# A minibinder against a Thermotogota transcriptional repressor

The target is a transcriptional repressor from a Thermotogota bacterium, possibly a single domain of the full protein. Its binding site is formed mainly by helices and loops, and mixes hydrophobic with charged side chains.

Target sequence: MYKMTKIRREVLKVVSLSEQPTTAEDIHAALRGHANLASIYRALNWLEDMEYIKSVSFGSGPRYFFSKEKHYHFLLCKVCGKIQVIAECPLNTHINDFEKRYGFTVSDHVLYFRGVCKECKKRGKRRN

Starting binder, 85 residues: DVPEEMFDIFDKFFDEMEEIAKNNDINTVKKEFNKALEQAEEKLEELRKGSKGDEEVNEVYTLLIFIMKGVKEEMIKEKEASQQQ

The binder faces the site with helices 1 and 3. All structures and outcomes here are computational predictions, not experimental measurements. Each variant is made from, and compared with, the best design so far, called the parent sequence.

## The faces of helices 1 and 3

With tryptophan in place of Phe14 and histidine in place of Phe66, the binder is predicted to bind more tightly. On helix 1, Trp14 lies against target Met4 and Arg9, as phenylalanine does, but offers a broader ring. On helix 3, His66 keeps the contact with target Tyr52 and loses that with Lys68. Neither substitution can be credited alone, and both enter the parent sequence.

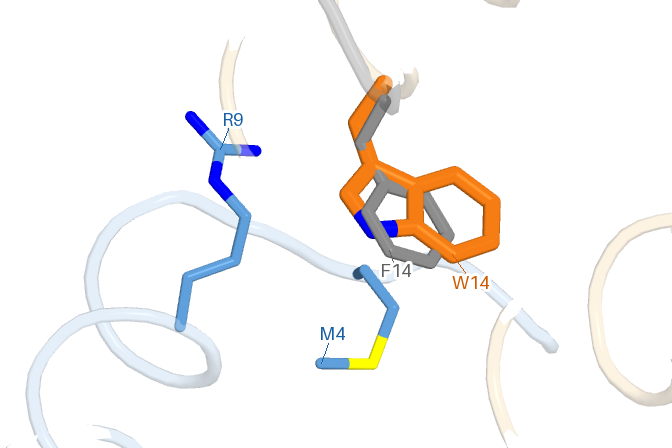
Tryptophan in place of Phe14 beside target Met4 and Arg9, with the old side chain gray, the new one orange and target residues blue. Dashes in these pictures mark polar contacts in a single prediction; the text follows the consensus of the predictions, so the two can differ.

For glutamine in place of Glu56, the prediction is that binding improves. The glutamate, on helix 3, only grazes target Lys70, whereas glutamine forms a hydrogen bond to the backbone of target Leu17. Its amide can donate a hydrogen bond where a carboxylate cannot, which may explain the gain. Gln56 is carried forward.

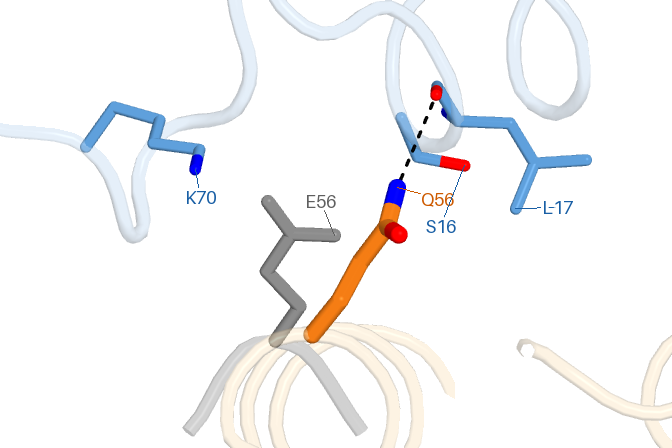
Glutamine in place of Glu56, with target Ser16, Leu17 and Lys70.

A variant with isoleucine in place of Val2 and tyrosine in place of Leu64 is predicted to bind about as tightly as the parent sequence. In the binder's N-terminal loop, either residue at position 2 rests on target Leu17. On helix 3, tyrosine settles against target Leu12, which leucine hardly reaches. The added contact brings no net gain in this pairing, and neither substitution is kept.

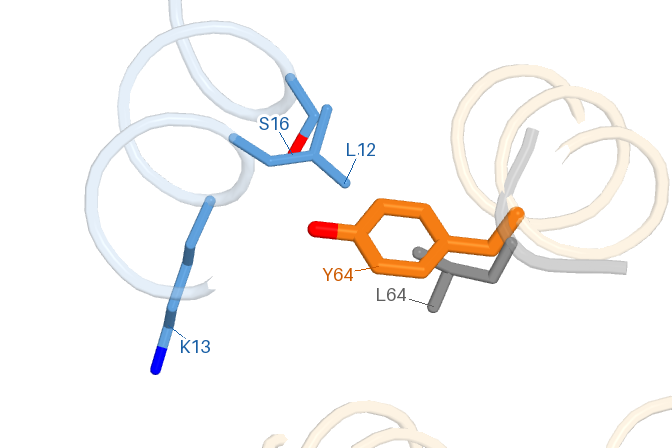
Tyrosine in place of Leu64, with target Leu12, Lys13 and Ser16.

## Along helix 3

The predicted consequence of histidine in place of Glu59 and phenylalanine in place of Ile67 is greatly weakened binding. In the parent sequence, Glu59 forms a salt bridge with target Lys70, and Ile67 sits among target Met4, Leu12 and Tyr52. The variant has no reliable modelled pose, so its contacts cannot be read. Lost charge pairing and crowding by the ring are both plausible causes.

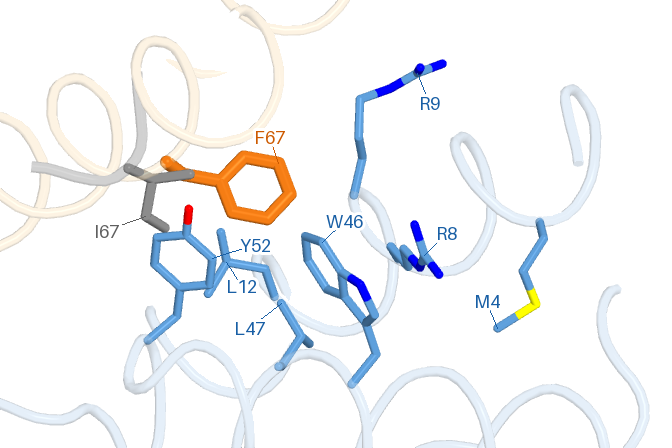
Phenylalanine in place of Ile67, with nearby target residues including Met4, Leu12, Trp46 and Tyr52.

The binder next receives valine in place of Ile67 and proline in place of Glu74, with little change in predicted binding. The shorter valine still meets target Met4 and Tyr52 but lets go of Leu12, which binder Leu63 now touches. Proline lies against target Tyr2, as glutamate does. The parent sequence stays as it is.

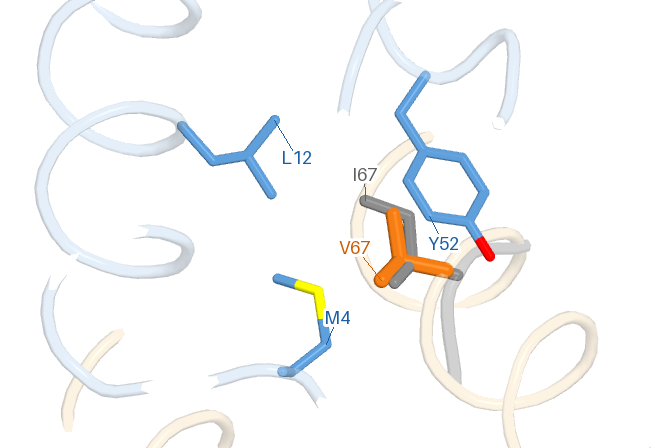
Valine in place of Ile67, with target Met4, Leu12 and Tyr52.

If serine stood in place of Thr62, predicted binding would be much the same. Threonine rests against target Glu69, and serine, a methyl group smaller, only brushes it. That contact appears to contribute little, and Thr62 remains.

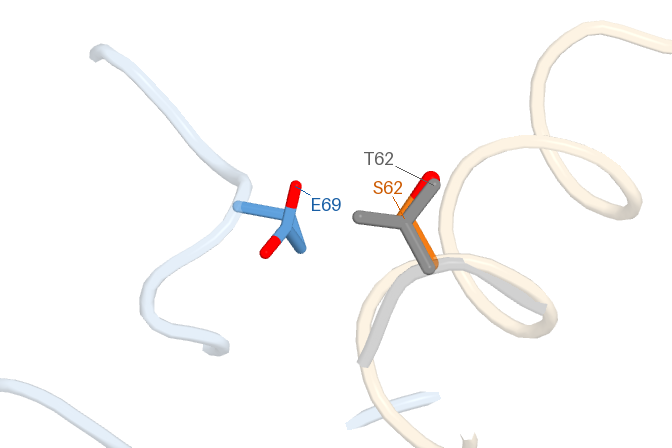
Serine in place of Thr62, with target Glu69.

## Around target Leu17 and Tyr52

For histidine in place of Phe7 together with tyrosine in place of Leu63, modelled binding worsens sharply. Phe7, on helix 1, covers target Lys13 and Leu17, while Leu63, on helix 3, meets target Tyr52, Lys68 and Glu69. The variant cannot be placed on the target with confidence. Greater polarity at position 7, greater bulk at 63, or both could be responsible.

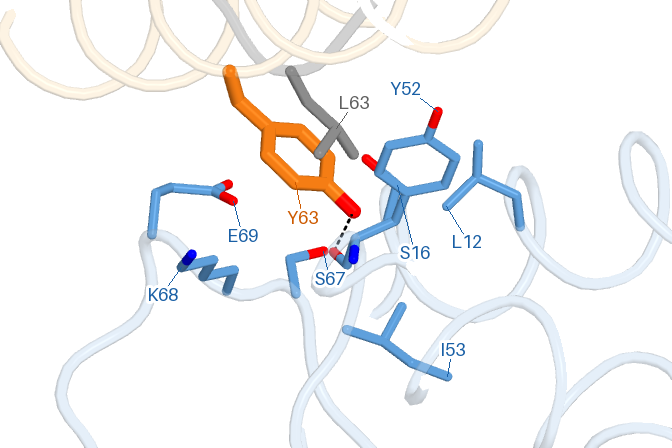
Tyrosine in place of Leu63, with nearby target residues including Tyr52, Lys68 and Glu69.

Valine in place of Phe7 gives a binder predicted to be much looser than the parent sequence. Valine still touches target Lys13 and Leu17, but binder Val2 loses target Leu17 and the salt bridges along helix 1 rearrange. The large hydrophobic ring probably fills this patch and seats the helix in a way that a small side chain cannot.

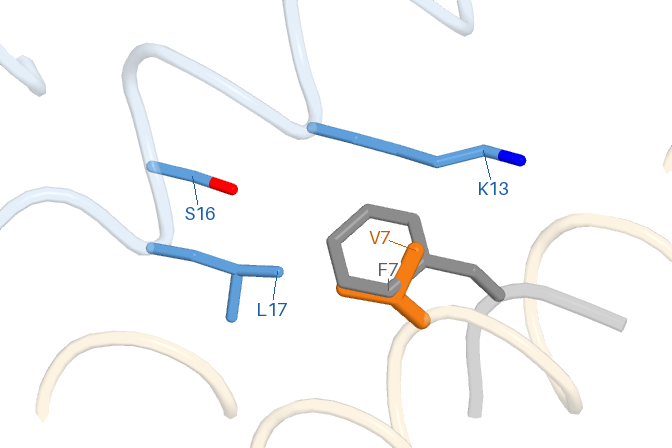
Valine in place of Phe7, with target Lys13, Ser16 and Leu17.

## Beside the target's N-terminus

The expected consequence of proline in place of Glu78 is preserved binding. Glutamate, late in helix 3, touches target Tyr2, while proline makes no lasting contact. Binder Glu74 also loses target Tyr2 and binder Val71 loses target Tyr52, but new contacts, including binder Ala21 with target Met1, may compensate. The substitution is not retained.

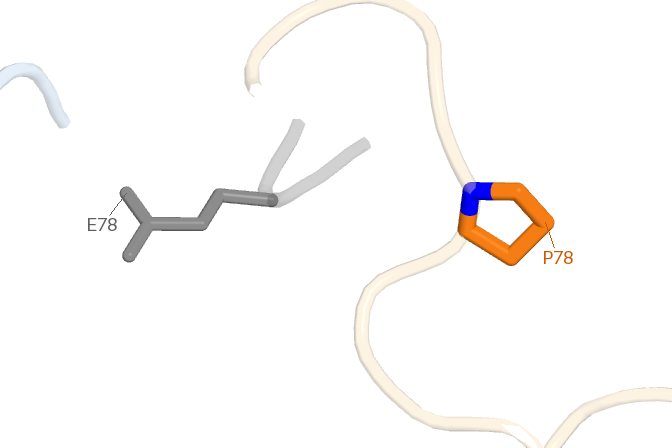
Proline in place of Glu78, with the old binder overlaid on the new pose and no target residue near enough to draw.

With serine in place of Glu74, the computed outcome is a decline in binding. Both side chains touch target Tyr2, so the contacts do not explain the loss. Charge alone is a doubtful explanation, since uncharged proline is tolerated here alongside Val67.

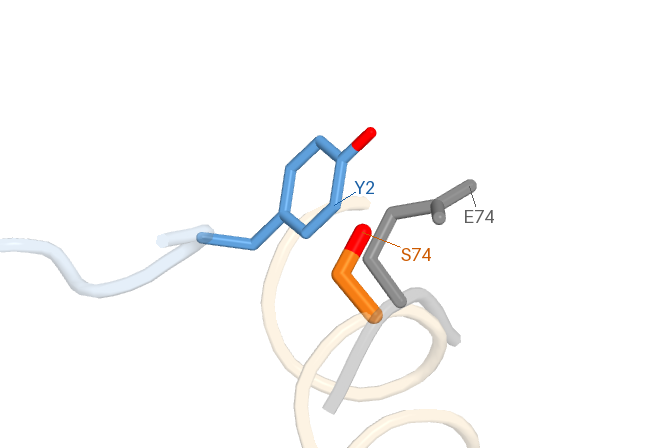
Serine in place of Glu74, with target Tyr2.

## Near target Lys70 and Met4

If arginine were put in place of Glu59, binding would be expected to fall sharply. Arginine lies against target Glu69 and Lys70, but the salt bridge to Lys70 gives way to two positive charges close together. Exchanging attraction for repulsion is the likely cause.

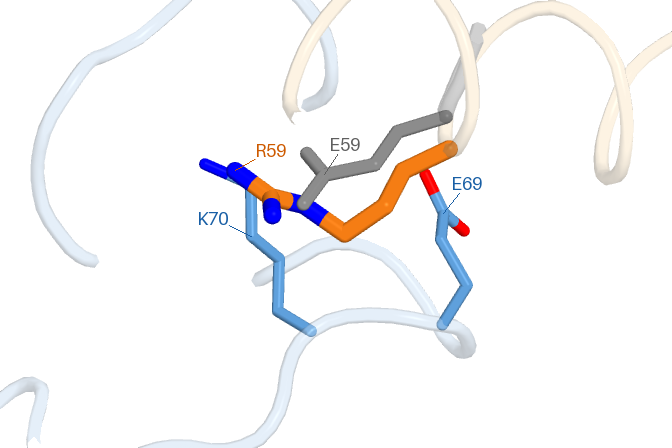
Arginine in place of Glu59, with target Glu69 and Lys70.

For tyrosine in place of Trp14 and phenylalanine in place of Glu74, the model predicts far weaker binding. Tyr14 keeps target Met4 and hydrogen-bonds to its backbone, but loses target Arg9. Phe74 still meets target Tyr2. Elsewhere, binder Phe10 and Ile67 lose hydrophobic contacts while Phe7 gains some. The loss cannot be assigned to either substitution alone.

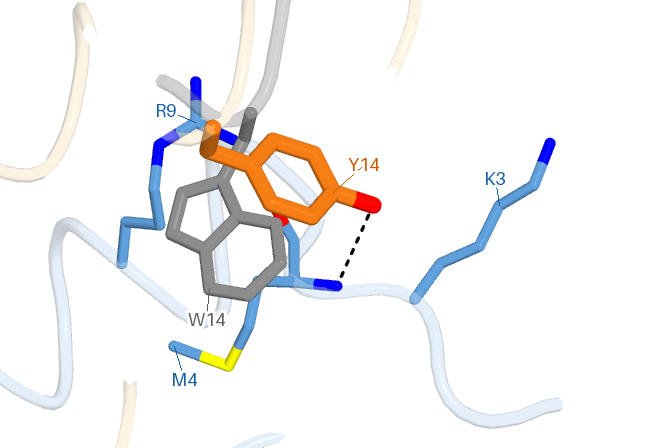
Tyrosine in place of Trp14, with target Lys3, Met4 and Arg9.

A binder with glutamine in place of both Glu4 and Glu59 is expected to bind about as well as the parent sequence. The salt bridges, from position 4 to target Lys13 and from position 59 to target Lys70, both become hydrogen bonds, and Gln59 also touches target Glu69. A neutral acceptor of similar length seems sufficient for these lysines. The parent sequence keeps its glutamates.

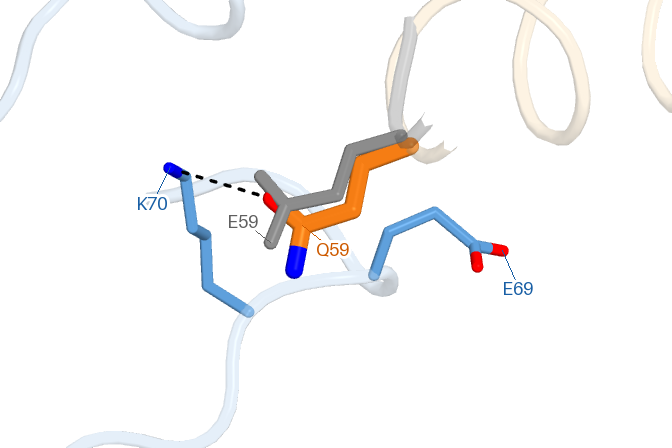
Glutamine in place of Glu59, with target Glu69 and Lys70.

## Helix 3 against the target's helix and loops

The predicted consequence of isoleucine in place of Val60 and alanine in place of Glu74 is much weaker binding. Valine only skims target Ser16 and Leu17, whereas isoleucine presses on Leu17. Alanine has no stable hold on target Tyr2. The whole binder shifts, and its Val2 and Phe7 both leave target Leu17. Added bulk at 60 may displace them, though the lost contact at 74 could also contribute.

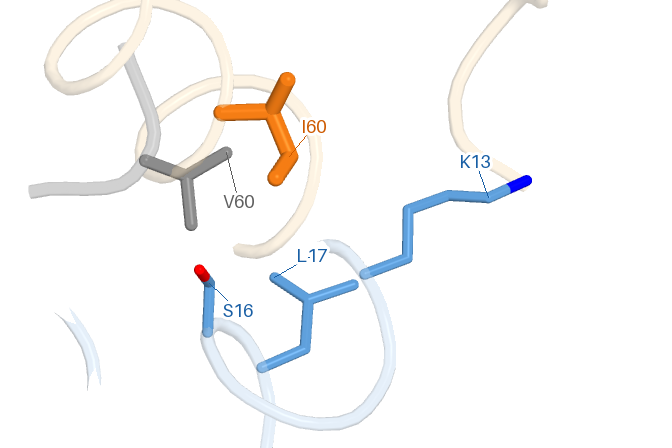
Isoleucine in place of Val60, with target Lys13, Ser16 and Leu17.

When the only change is histidine in place of Glu59, predicted binding declines. Histidine stays against target Lys70 but forms neither glutamate's salt bridge nor glutamine's hydrogen bond, suggesting that a polar interaction matters here. The loss is smaller than when histidine is paired with Phe67, so that ring probably adds a penalty of its own.

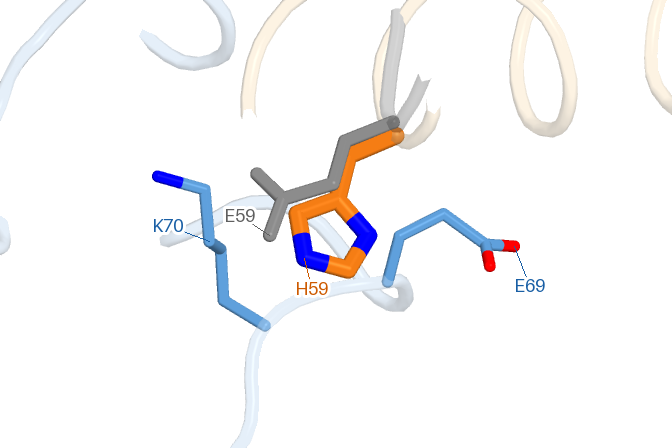
Histidine in place of Glu59, with target Glu69 and Lys70.

With tryptophan in place of Thr62, binding is predicted to suffer. Despite its size, the ring makes only glancing contact with target Glu69. Serine does the same without penalty, so the cost may lie in accommodating a bulky hydrophobic group beside a charged loop.

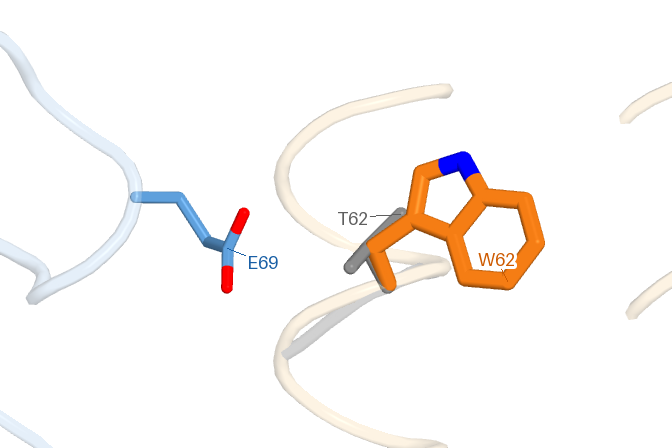
Tryptophan in place of Thr62, with target Glu69.

For tyrosine in place of Leu64 combined with valine in place of Ile67, predicted binding improves. Tyr64 lies against target Leu12, which leucine hardly reaches, and hydrogen-bonds to the backbone of target Lys13. Val67 keeps target Leu12 and Tyr52 but gives up Met4. Binder Val71 picks up target Met4 and gains a backbone hydrogen bond with target Tyr52.

Each substitution appears earlier in a different pairing without benefit. One reading is that the smaller valine lets helix 3 settle so that tyrosine can make its hydrogen bond. Both are kept.

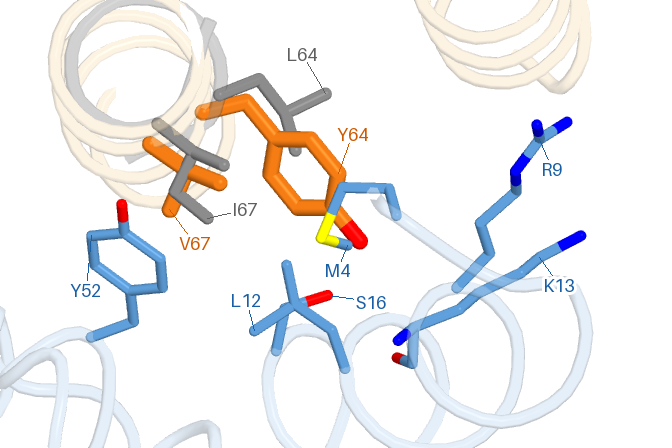
Tyrosine in place of Leu64 and valine in place of Ile67, with target Met4, Arg9, Leu12, Lys13, Ser16 and Tyr52.

## The whole interface

This last variant is the best overall, carrying Trp14, Gln56, Tyr64, His66 and Val67. It is predicted to bind far better than the starting design, with a confidently modelled interface.

Final binder: DVPEEMFDIFDKFWDEMEEIAKNNDINTVKKEFNKALEQAEEKLEELRKGSKGDEQVNEVYTLYIHVMKGVKEEMIKEKEASQQQ

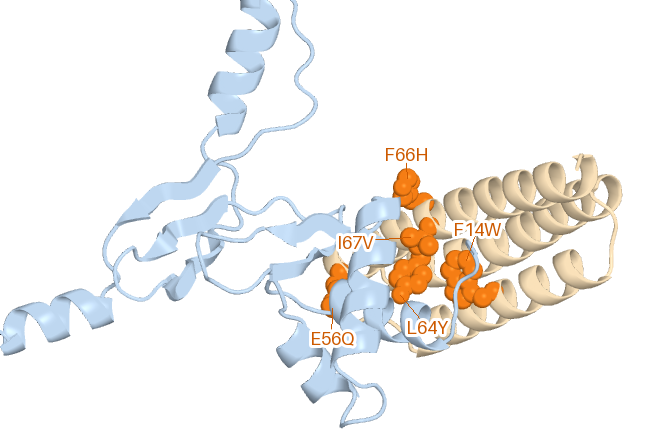
The final complex, with the target pale blue, the binder pale orange and side chains that differ from the start as orange spheres.

The predictions favor a binder that covers the target's hydrophobic Met4, Leu12, Leu17 and Tyr52 with well-fitted side chains. On binder helix 1, that means phenylalanine at 7 against target Lys13 and Leu17. Tryptophan at 14 is favored too, though its gain is seen only together with histidine at 66. On helix 3, they favor tyrosine at 64 paired with compact valine at 67.

Among polar positions, they favor glutamine at 56 for the backbone of target Leu17, glutamate or glutamine at 4 and 59 for the target's lysines, and retaining glutamate at 74 beside target Tyr2.

The predictions argue against valine at 7, arginine or histidine at 59, tryptophan at 62 and serine at 74. Extra bulk at 60, 63 or 67 also looks unfavorable, although that evidence comes only from paired substitutions.